# Reading a nanobody interface on a Clostridioides helix-turn-helix protein

The surface this nanobody covers on its target, a helix-turn-helix domain protein from Clostridioides, spans helices and loops where hydrophobic side chains lie among charged ones. Every structure and binding effect here is computed rather than measured.

Target sequence: MENIKDESVLKTLREALGLNQSELANILKMTPSAISKIEKNGKPLSDRISSQLSKEFGVREEWLKNKEGKMFADSSDDDLVAEIAANIINSDDKFMKNVIIAFNKLTEDQRNFLINFMKELDK

Starting nanobody: QVQLAESGGGLVQPGGSLRLSCSASGGRLGGTYSGWYRQAPGKQRELVASISASGGGSTNYADSVKGRFTISRDNVEKRVYLEMNNLKPEDTAVYYCNALIRSKFYWGQGTQVTVSS

Predicted complex (target, then binder):
């Protein structure tokens, strides 16, 4: 019976979070039996449940729909920039430190010149 | 390396209060999901409280702790707290925090809370 069905997206997410059915049910304001039923029935998650999971955990709705891509969204550009800056400092990369400092010293006119220059090269 | 750490556990008499704190090293507790869970000896782990990833940070509580426990997040979102009031012997357990940090889910090591006369 149970050996012939694909594992539900909800079960996959719940196990990745390290939660049992009762814990997930409490978070979603559902019963443990309702969670179990959804995990076994093979139907796509309702829009309500998908939205709630995204709101609660930050899981990507595209992943919930078809298990495509990463389960959770990547860090924002701000987080990525912070990580890169930390790596530059930790490696003592003097070239990149100097590049960042120099670009930070550009006036608005100098920055706009570089932006426009780069656009002209693309033409 | 991200690691979560709980603090504030201990021994307290029935009716007493404790505040648990969760912090991260090697990462930052942000505006993402965080939760408190507990496990008593011989029992299954259960949710105590959680705070959602959404910007408003909506909260959930187990029925057994509603009105007694409060989960909160600090202003710079570097710590998550569990305020526990009117503690009862059945609240005795190891308390764990968890959180989603940079697209990975982490669990702490746990802190013991004992409510005993």
């Amino acid at each position: 019976m149970e050996n012939i069905k694909d594992e539900s997206v909800l079960k996959t997410l719940r196990e990745a979070l390290g939660l049992n059915q009762s814990e997930l049910a409490n978070i979603l304001k559902m019963t443990p039996s309702a969670i179990s039923k959804i995990e076994k029935n093979g139907k796509p998650l309702s829009d309500r449940i998908s939205s709630q999971l995204s709101k609660e955990f930050g899981v990507r709705e595209e992943w919930l729909k078809n298990k495509e891509g990463k389960m959770f969204a990547d860090s924002s550009d701000d987080d990525l920039v912070a990580e890169i800056a930390a790596n530059i400092i930790n490696s003592d990369d003097k070239f990149m430190k100097n590049v960042i400092i120099a670009f930070n010293k550009l006036t608005e006119d100098q920055r706009n010149f570089l932006i426009n220059f780069m656009k002209e090269l693309d033409k | 390396q991200v690691q979560l750490a709980e603090s504030g556990g201990g021994l307290v008499q029935p009716g007493g209060s404790l505040r648990l704190s969760c912090s991260a090293s090697g990462g930052r507790l942000g505006g993402t999901y965080s939760g408190w869970y507990r496990q008593a000896p011989g029992k299954q782990r259960e949710l105590v409280a959680s705070i959602s990833a959404s910007g408003g940070g909506s909260t959930n509580y187990a029925d057994s702790v509603k009105g007694r426990f409060t989960i909160s997040r600090d202003n710079v979102e570097k710590r998550v707290y569990l305020e526990m009031n009117n503690l009862k012997p059945e609240d005795t357990a190891v308390y764990y925090c968890n959180a989603l940090i940079r697209s990975k889910f982490y669990w702490g090591q746990g802190t013991q809370v004992t409510v005993s006369s």

Numbering is sequential along each chain, with no antibody scheme. Initially, binder Y33 rests on target I27 and F57, binder S52 on target E56, binder L100 on target F72, and binder F105 on target L17. The binder's framework meets the target around L19, E23 and K29.

Each round makes substitutions in the parent sequence, the best nanobody so far.

## Round 1

Problem: Would the S52Y + S58Y + F105K variant be predicted to outcompete the parent sequence for the target?

Solution: No, it would plausibly lose by far, and no reliable pose emerges. Tyrosines replace small CDR2 serines beside target E56, and lysine replaces the CDR3 ring on target L17. Crowding or charge against a hydrophobic residue could be responsible.

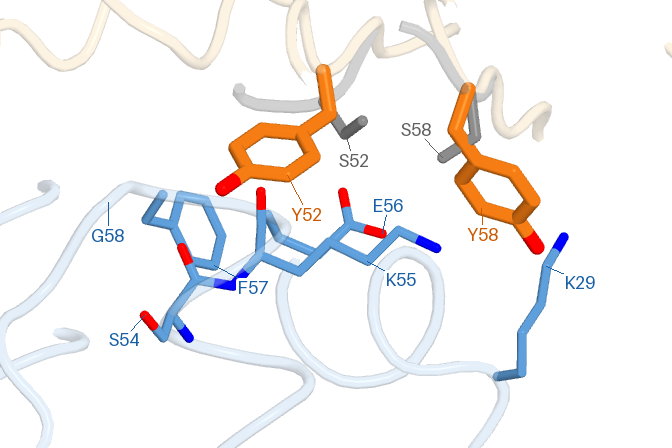
S52Y and S58Y overlaid on the earlier pose near target E56 and F57, with old side chains gray, new ones orange and target residues blue. Dashes in these pictures mark polar contacts in a single prediction; the text follows the consensus of the predictions, so the two can differ.

## Round 2

Problem: Is S52G + S54T + R102K a stronger predicted binder than the parent sequence?

Solution: No, equivalent. Glycine loosens binder position 52's contact with target E56, but binder S58 gains hydrogen bonds there, perhaps compensating. Binder T54 and K102 make no lasting contact, and their predecessors made little or none. The parent stays.

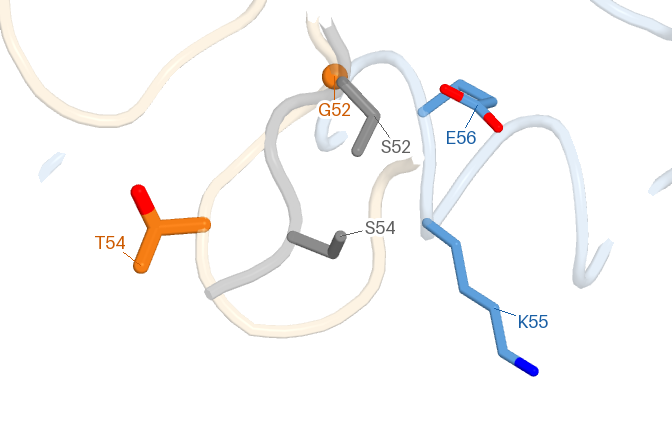
S52G and S54T beside target K55 and E56.

## Round 3

Problem: Does Y33S + N98Y + L100I push predicted affinity up or down?

Solution: Down, with no dependable pose. Serine removes the CDR1 ring that covers target I27 and F57, a plausible cost. However, tyrosine also adds bulk near target L19 and isoleucine reshapes the contact with target F72, so the cause is unresolved.

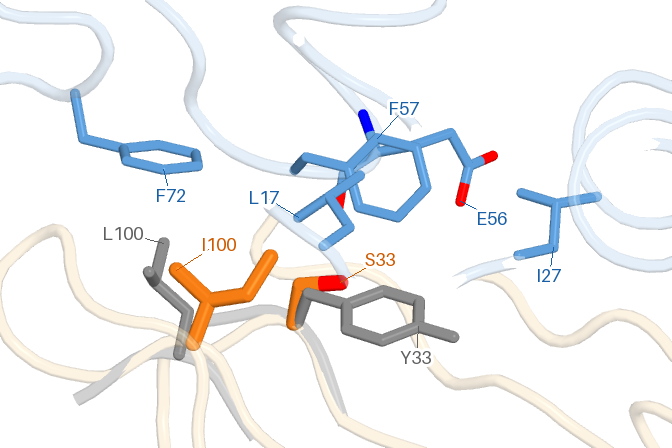
Y33S and L100I overlaid on the earlier pose near target I27, F57 and F72.

## Round 4

Problem: Would S52R + S54P + S103L be expected to outcompete the parent sequence?

Solution: No, it would plausibly lose, and its placement is uncertain. Arginine might pair with target E56, but needs much more room than serine. Proline constrains CDR2, and leucine replaces a serine that grazes target F72, A73 and D74. Any of these could contribute.

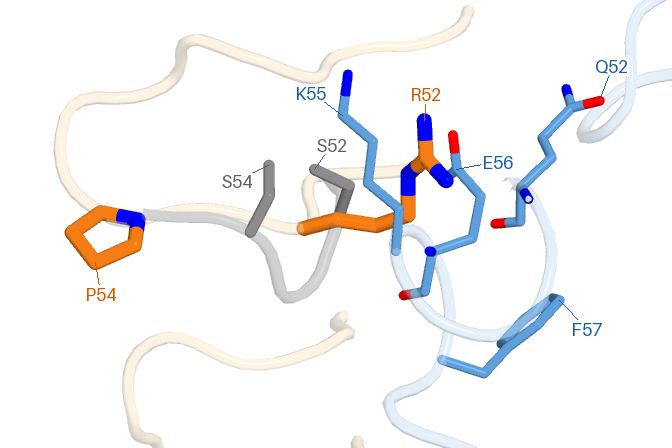
S52R and S54P overlaid on the earlier pose near target K55 and E56.

## Round 5

Problem: Is L100Y + S103N + F105I a stronger predicted binder than the parent sequence?

Solution: Yes, stronger, and it becomes the parent. Binder Y100 keeps the packing on target F72 and adds backbone hydrogen bonds to target F72 and A73. Binder N103 reaches target K70, while binder position 105 moves from target L17 to F72.

The pose shifts: binder Y33 now rests on target L17, binder Y37 hydrogen-bonds to that residue's backbone, and binder R45 loses its salt bridge to target E23. No single substitution can take the credit.

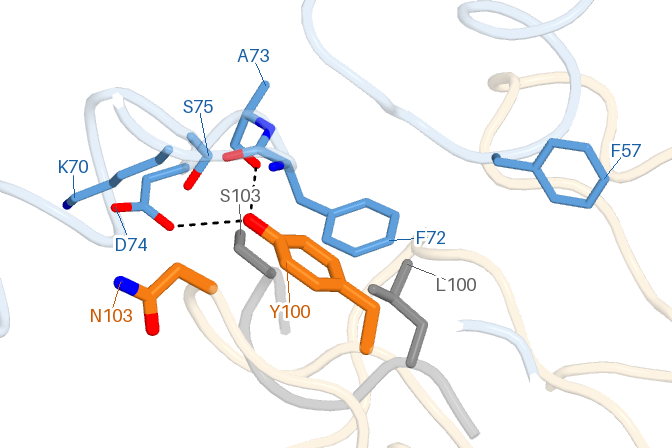
L100Y and S103N beside target K70, F72 and A73.

## Round 6

Problem: Which way does G30Y move predicted affinity?

Solution: Down, so it is dropped. Glycine at this CDR1 position makes no lasting contact, whereas tyrosine reaches target I84. Binder I105 also gains target L17, but binder Y100 loses its hydrogen bond to target F72 and its packing on A73. The peripheral contact may come at the expense of the central fit.

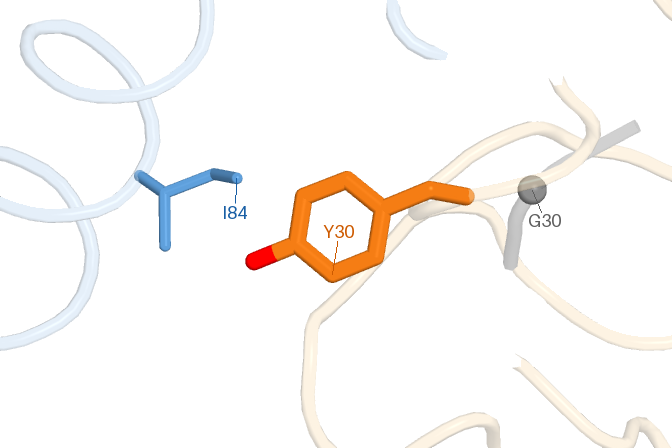
G30Y beside target I84.

## Round 7

Problem: Would N103Y be predicted to outcompete the parent sequence?

Solution: Plausibly not; they look evenly matched. Tyrosine keeps asparagine's packing on target K70 and adds packing and a hydrogen bond with target D74. Such polar contacts may barely repay the water they displace. Binder N103 stays.

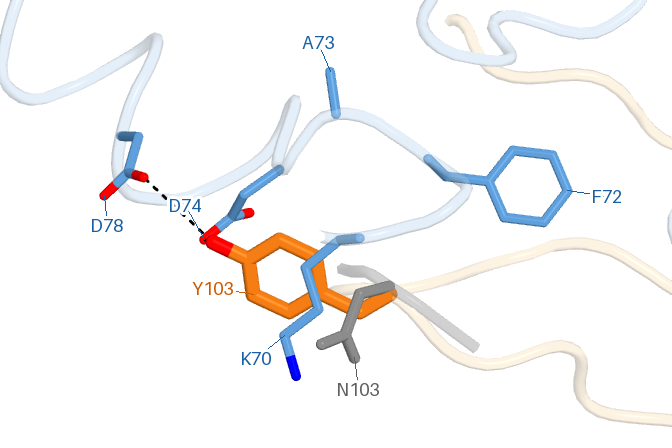
N103Y beside target K70 and D74.

## Round 8

Problem: Is R28F + S58N + R102G a stronger predicted binder than the parent sequence?

Solution: No, equivalent, and the parent stays. Binder F28 only brushes target S75 and D79, where arginine had no firm contact. Binder positions 58 and 102 remain marginal, near target E56 and D74 respectively. Binder I105 gains target L17 without an evident net benefit.

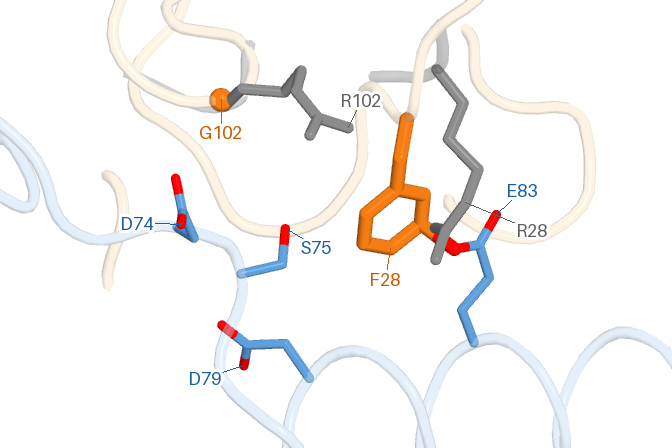
R102G and R28F near target D74, S75 and D79, with the old binder overlaid on the new pose.

## Round 9

Problem: Does Y100L raise or lower predicted affinity?

Solution: It raises it, giving a new parent. Leucine gives up tyrosine's backbone hydrogen bonds but still packs on target F72. Binder I105 gains target L17, and binder N103 trades target K70 for a hydrogen bond to D74. The smaller side chain may let CDR3 settle better. This reversal suggests that round 5's gain comes from S103N, F105I or both.

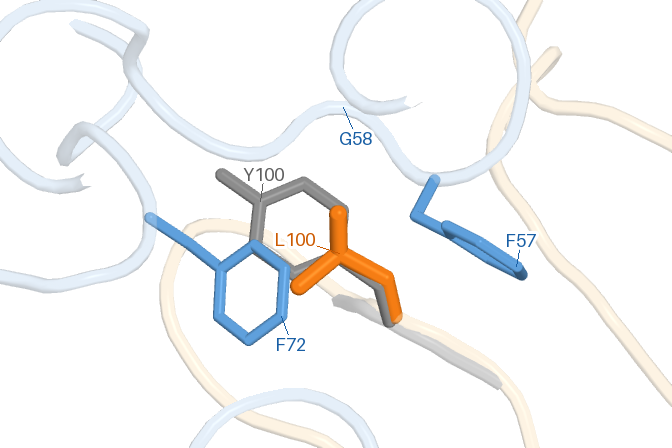
Y100L near target F57 and F72, with the old binder overlaid on the new pose.

## Round 10

Problem: Would S58N be expected to outcompete the parent sequence?

Solution: Plausibly not; they look level. Serine and asparagine are both small and polar, and both merely skim target E56 from CDR2. The parent is unchanged.

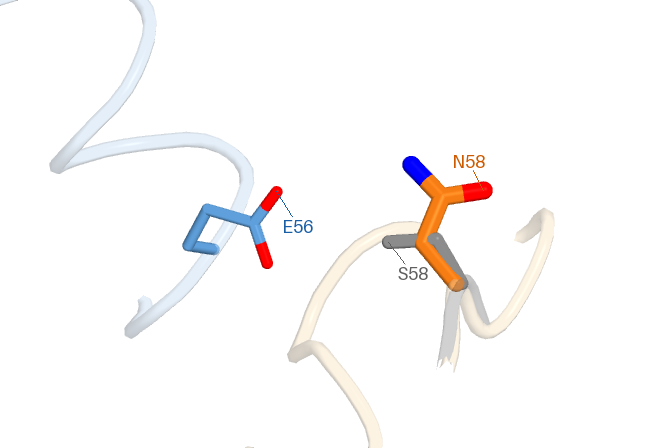
S58N beside target E56, with the old binder overlaid on the new pose.

## Round 11

Problem: Is A53P + N98D + N103L a stronger predicted binder than the parent sequence?

Solution: No, far weaker, with no trustworthy pose. Binder A53 pairs its backbone with target K55 and E56, and proline lacks the amide hydrogen for donating such a bond. Binder N98 bonds to target L17's backbone, where aspartate may fit poorly, and leucine cannot keep binder N103's bond to target D74. Each loss is a possible cause.

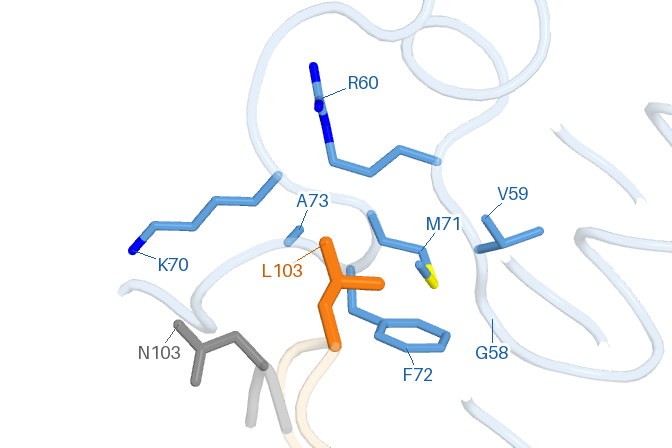
N103L overlaid on the earlier pose near target K70, F72 and A73.

## Round 12

Problem: Does Y33M push predicted affinity up or down?

Solution: Sharply down, and no convincing pose remains. Binder Y33 lies against target L17 and F57. Methionine is hydrophobic too, but flexible, so this site probably needs the shape of a broad, rigid ring.

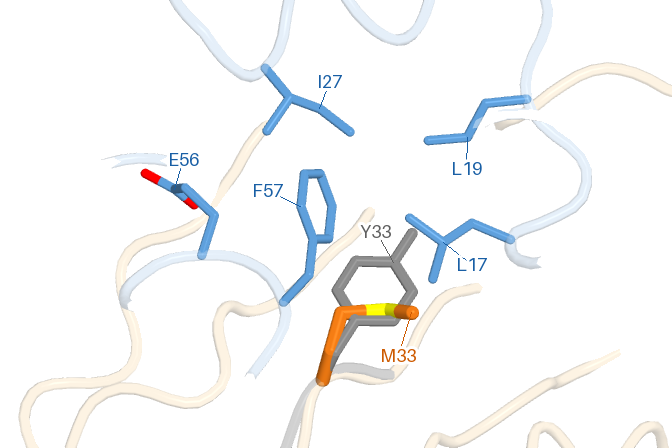
Y33M overlaid on the earlier pose near target L17 and F57.

## Round 13

Problem: Would S52Y + A53D + S54Y be predicted to outcompete the parent sequence?

Solution: No, it would plausibly lose heavily. Both tyrosines find target backbone bonds and pack on target G58, but binder D53 loses alanine's backbone pairing and its contact with target F57. The pose shifts, separating binder Y33 and Y37 from target L17, and binder L47 from target L19. The new CDR2 contacts apparently cannot replace these.

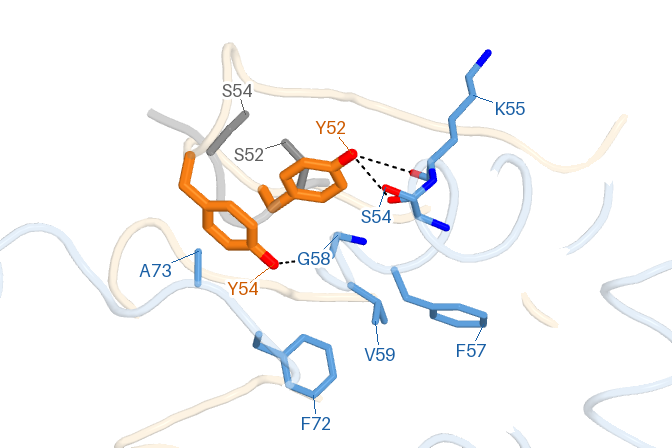
S54Y and S52Y near target K55, F57 and G58, with the old binder overlaid on the new pose.

## Round 14

Problem: Is G31Y + S52R + S58E a stronger predicted binder than the parent sequence?

Solution: No, much weaker, and the pose is unresolved. Tyrosine replaces a CDR1 glycine with no lasting contact, arginine again enlarges binder position 52, and glutamate brings like charge near target E56. Crowding and repulsion are both plausible.

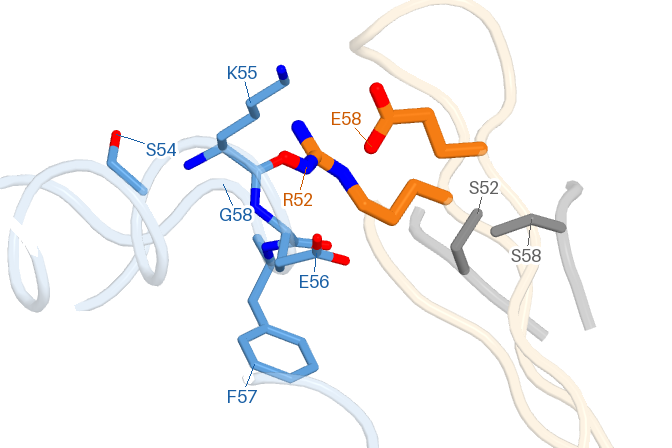
S52R and S58E near target K55, E56 and F57.

## Round 15

Problem: Which way does I105N move predicted affinity?

Solution: Far down, leaving no reliable pose. Binder I105 sits against target L17 and F72. Asparagine is similar in size but polar, so hydrophobic character probably matters here, consistent with the loss that accompanies lysine in round 1.

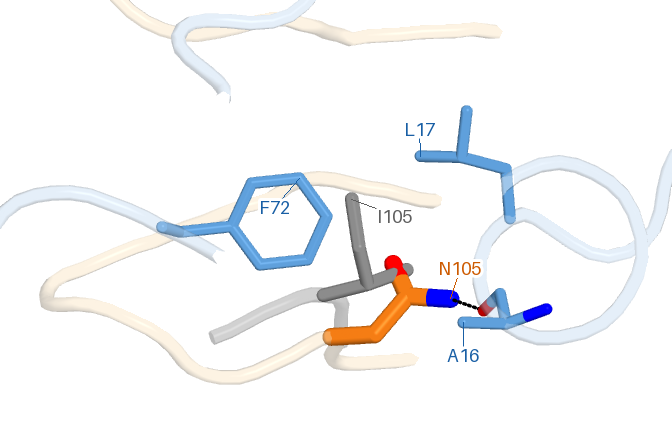
I105N beside target L17 and F72.

## Round 16

Problem: Would S52W + S54M + L100V be expected to outcompete the parent sequence?

Solution: No, it would plausibly trail far behind. Binder W52 spreads over target K55 through G58, binder M54 swaps a backbone bond with target K55 for packing on D79, and binder V100 retains target F72. The pose shifts, detaching binder A53 from target E56 and F57, and binder L47 from target I27. Bulk at binder position 52 may be displacing better contacts.

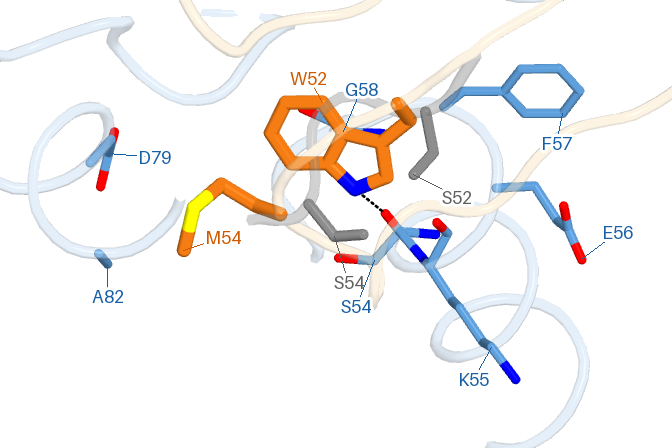
S52W and S54M near target E56, F57 and D79, with the old binder overlaid on the new pose.

## Round 17

Problem: Is S54Y + L100I + R102G a stronger predicted binder than the parent sequence?

Solution: Yes, stronger, and it becomes the parent. Binder I100 keeps target F72, while binder Y54 and G102 touch only lightly, giving up a backbone bond to target K55 and packing on target S75, respectively. Binder R28 gains a salt bridge to target E83, and binder N103 returns from target D74 to K70. The salt bridge may help, but the contacts do not show which substitution is responsible.

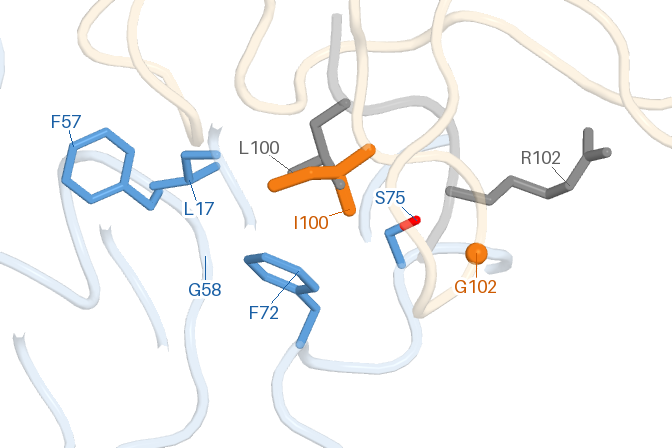
R102G and L100I near target F72 and S75.

## Round 18

Problem: Does R28L + Y33N + G102V push predicted affinity up or down?

Solution: Steeply down, with no credible pose. Leucine cannot form the salt bridge to target E83, asparagine removes the ring on target L17 and F57, and valine adds bulk near target D74. Round 12 makes the lost ring a likely contributor.

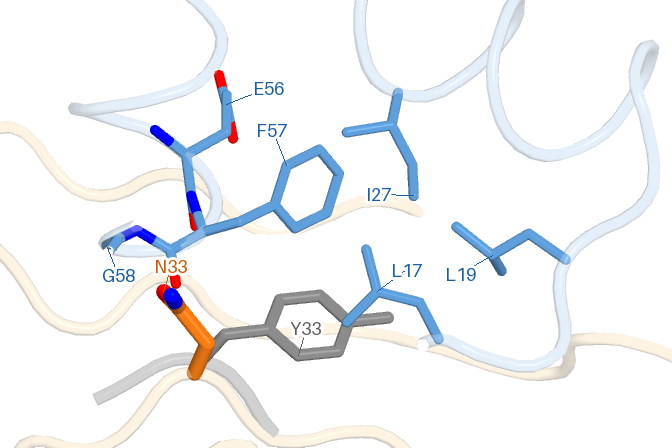
Y33N overlaid on the earlier pose near target L17 and F57.

## What this target wants

The best design comes from round 17 and carries S54Y + L100I + R102G + S103N + F105I. It is predicted to bind far better than the start, with moderate confidence in its interface.

Final nanobody: QVQLAESGGGLVQPGGSLRLSCSASGGRLGGTYSGWYRQAPGKQRELVASISAYGGGSTNYADSVKGRFTISRDNVEKRVYLEMNNLKPEDTAVYYCNAIIGNKIYWGQGTQVTVSS

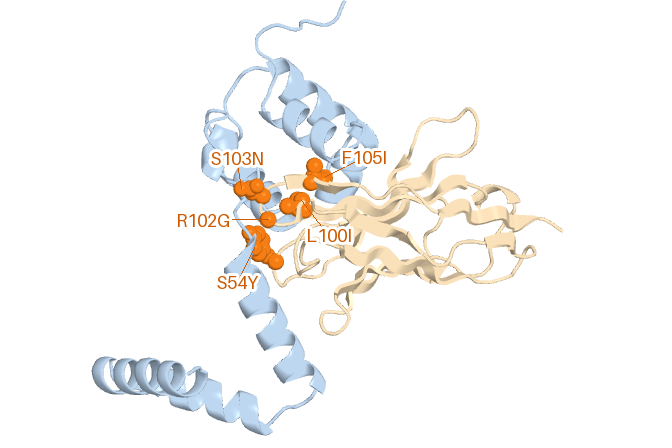
The final complex, with the target pale blue, the binder pale orange and side chains that differ from the start as orange spheres.

The predictions favor covering target L17, F57 and F72 with well-fitting hydrophobic side chains: in the binder, an aromatic ring at 33, isoleucine at 105, and leucine or isoleucine at 100. Around these, binder Y37 and N98 bond to target L17's backbone, binder A53 pairs with target E56's backbone, and framework L47 covers target L19 and I27. At the edge, binder R28 and K78 complement target E83, while binder positions 58, 102 and 103 tolerate some variation.

The predictions disfavor replacing binder Y33, making position 105 polar, or putting tyrosine at 30. They also favor keeping binder positions 52 and 53 small, although that evidence comes only from combined substitutions. Extra contacts appear to be a poor trade when they disturb the hydrophobic center.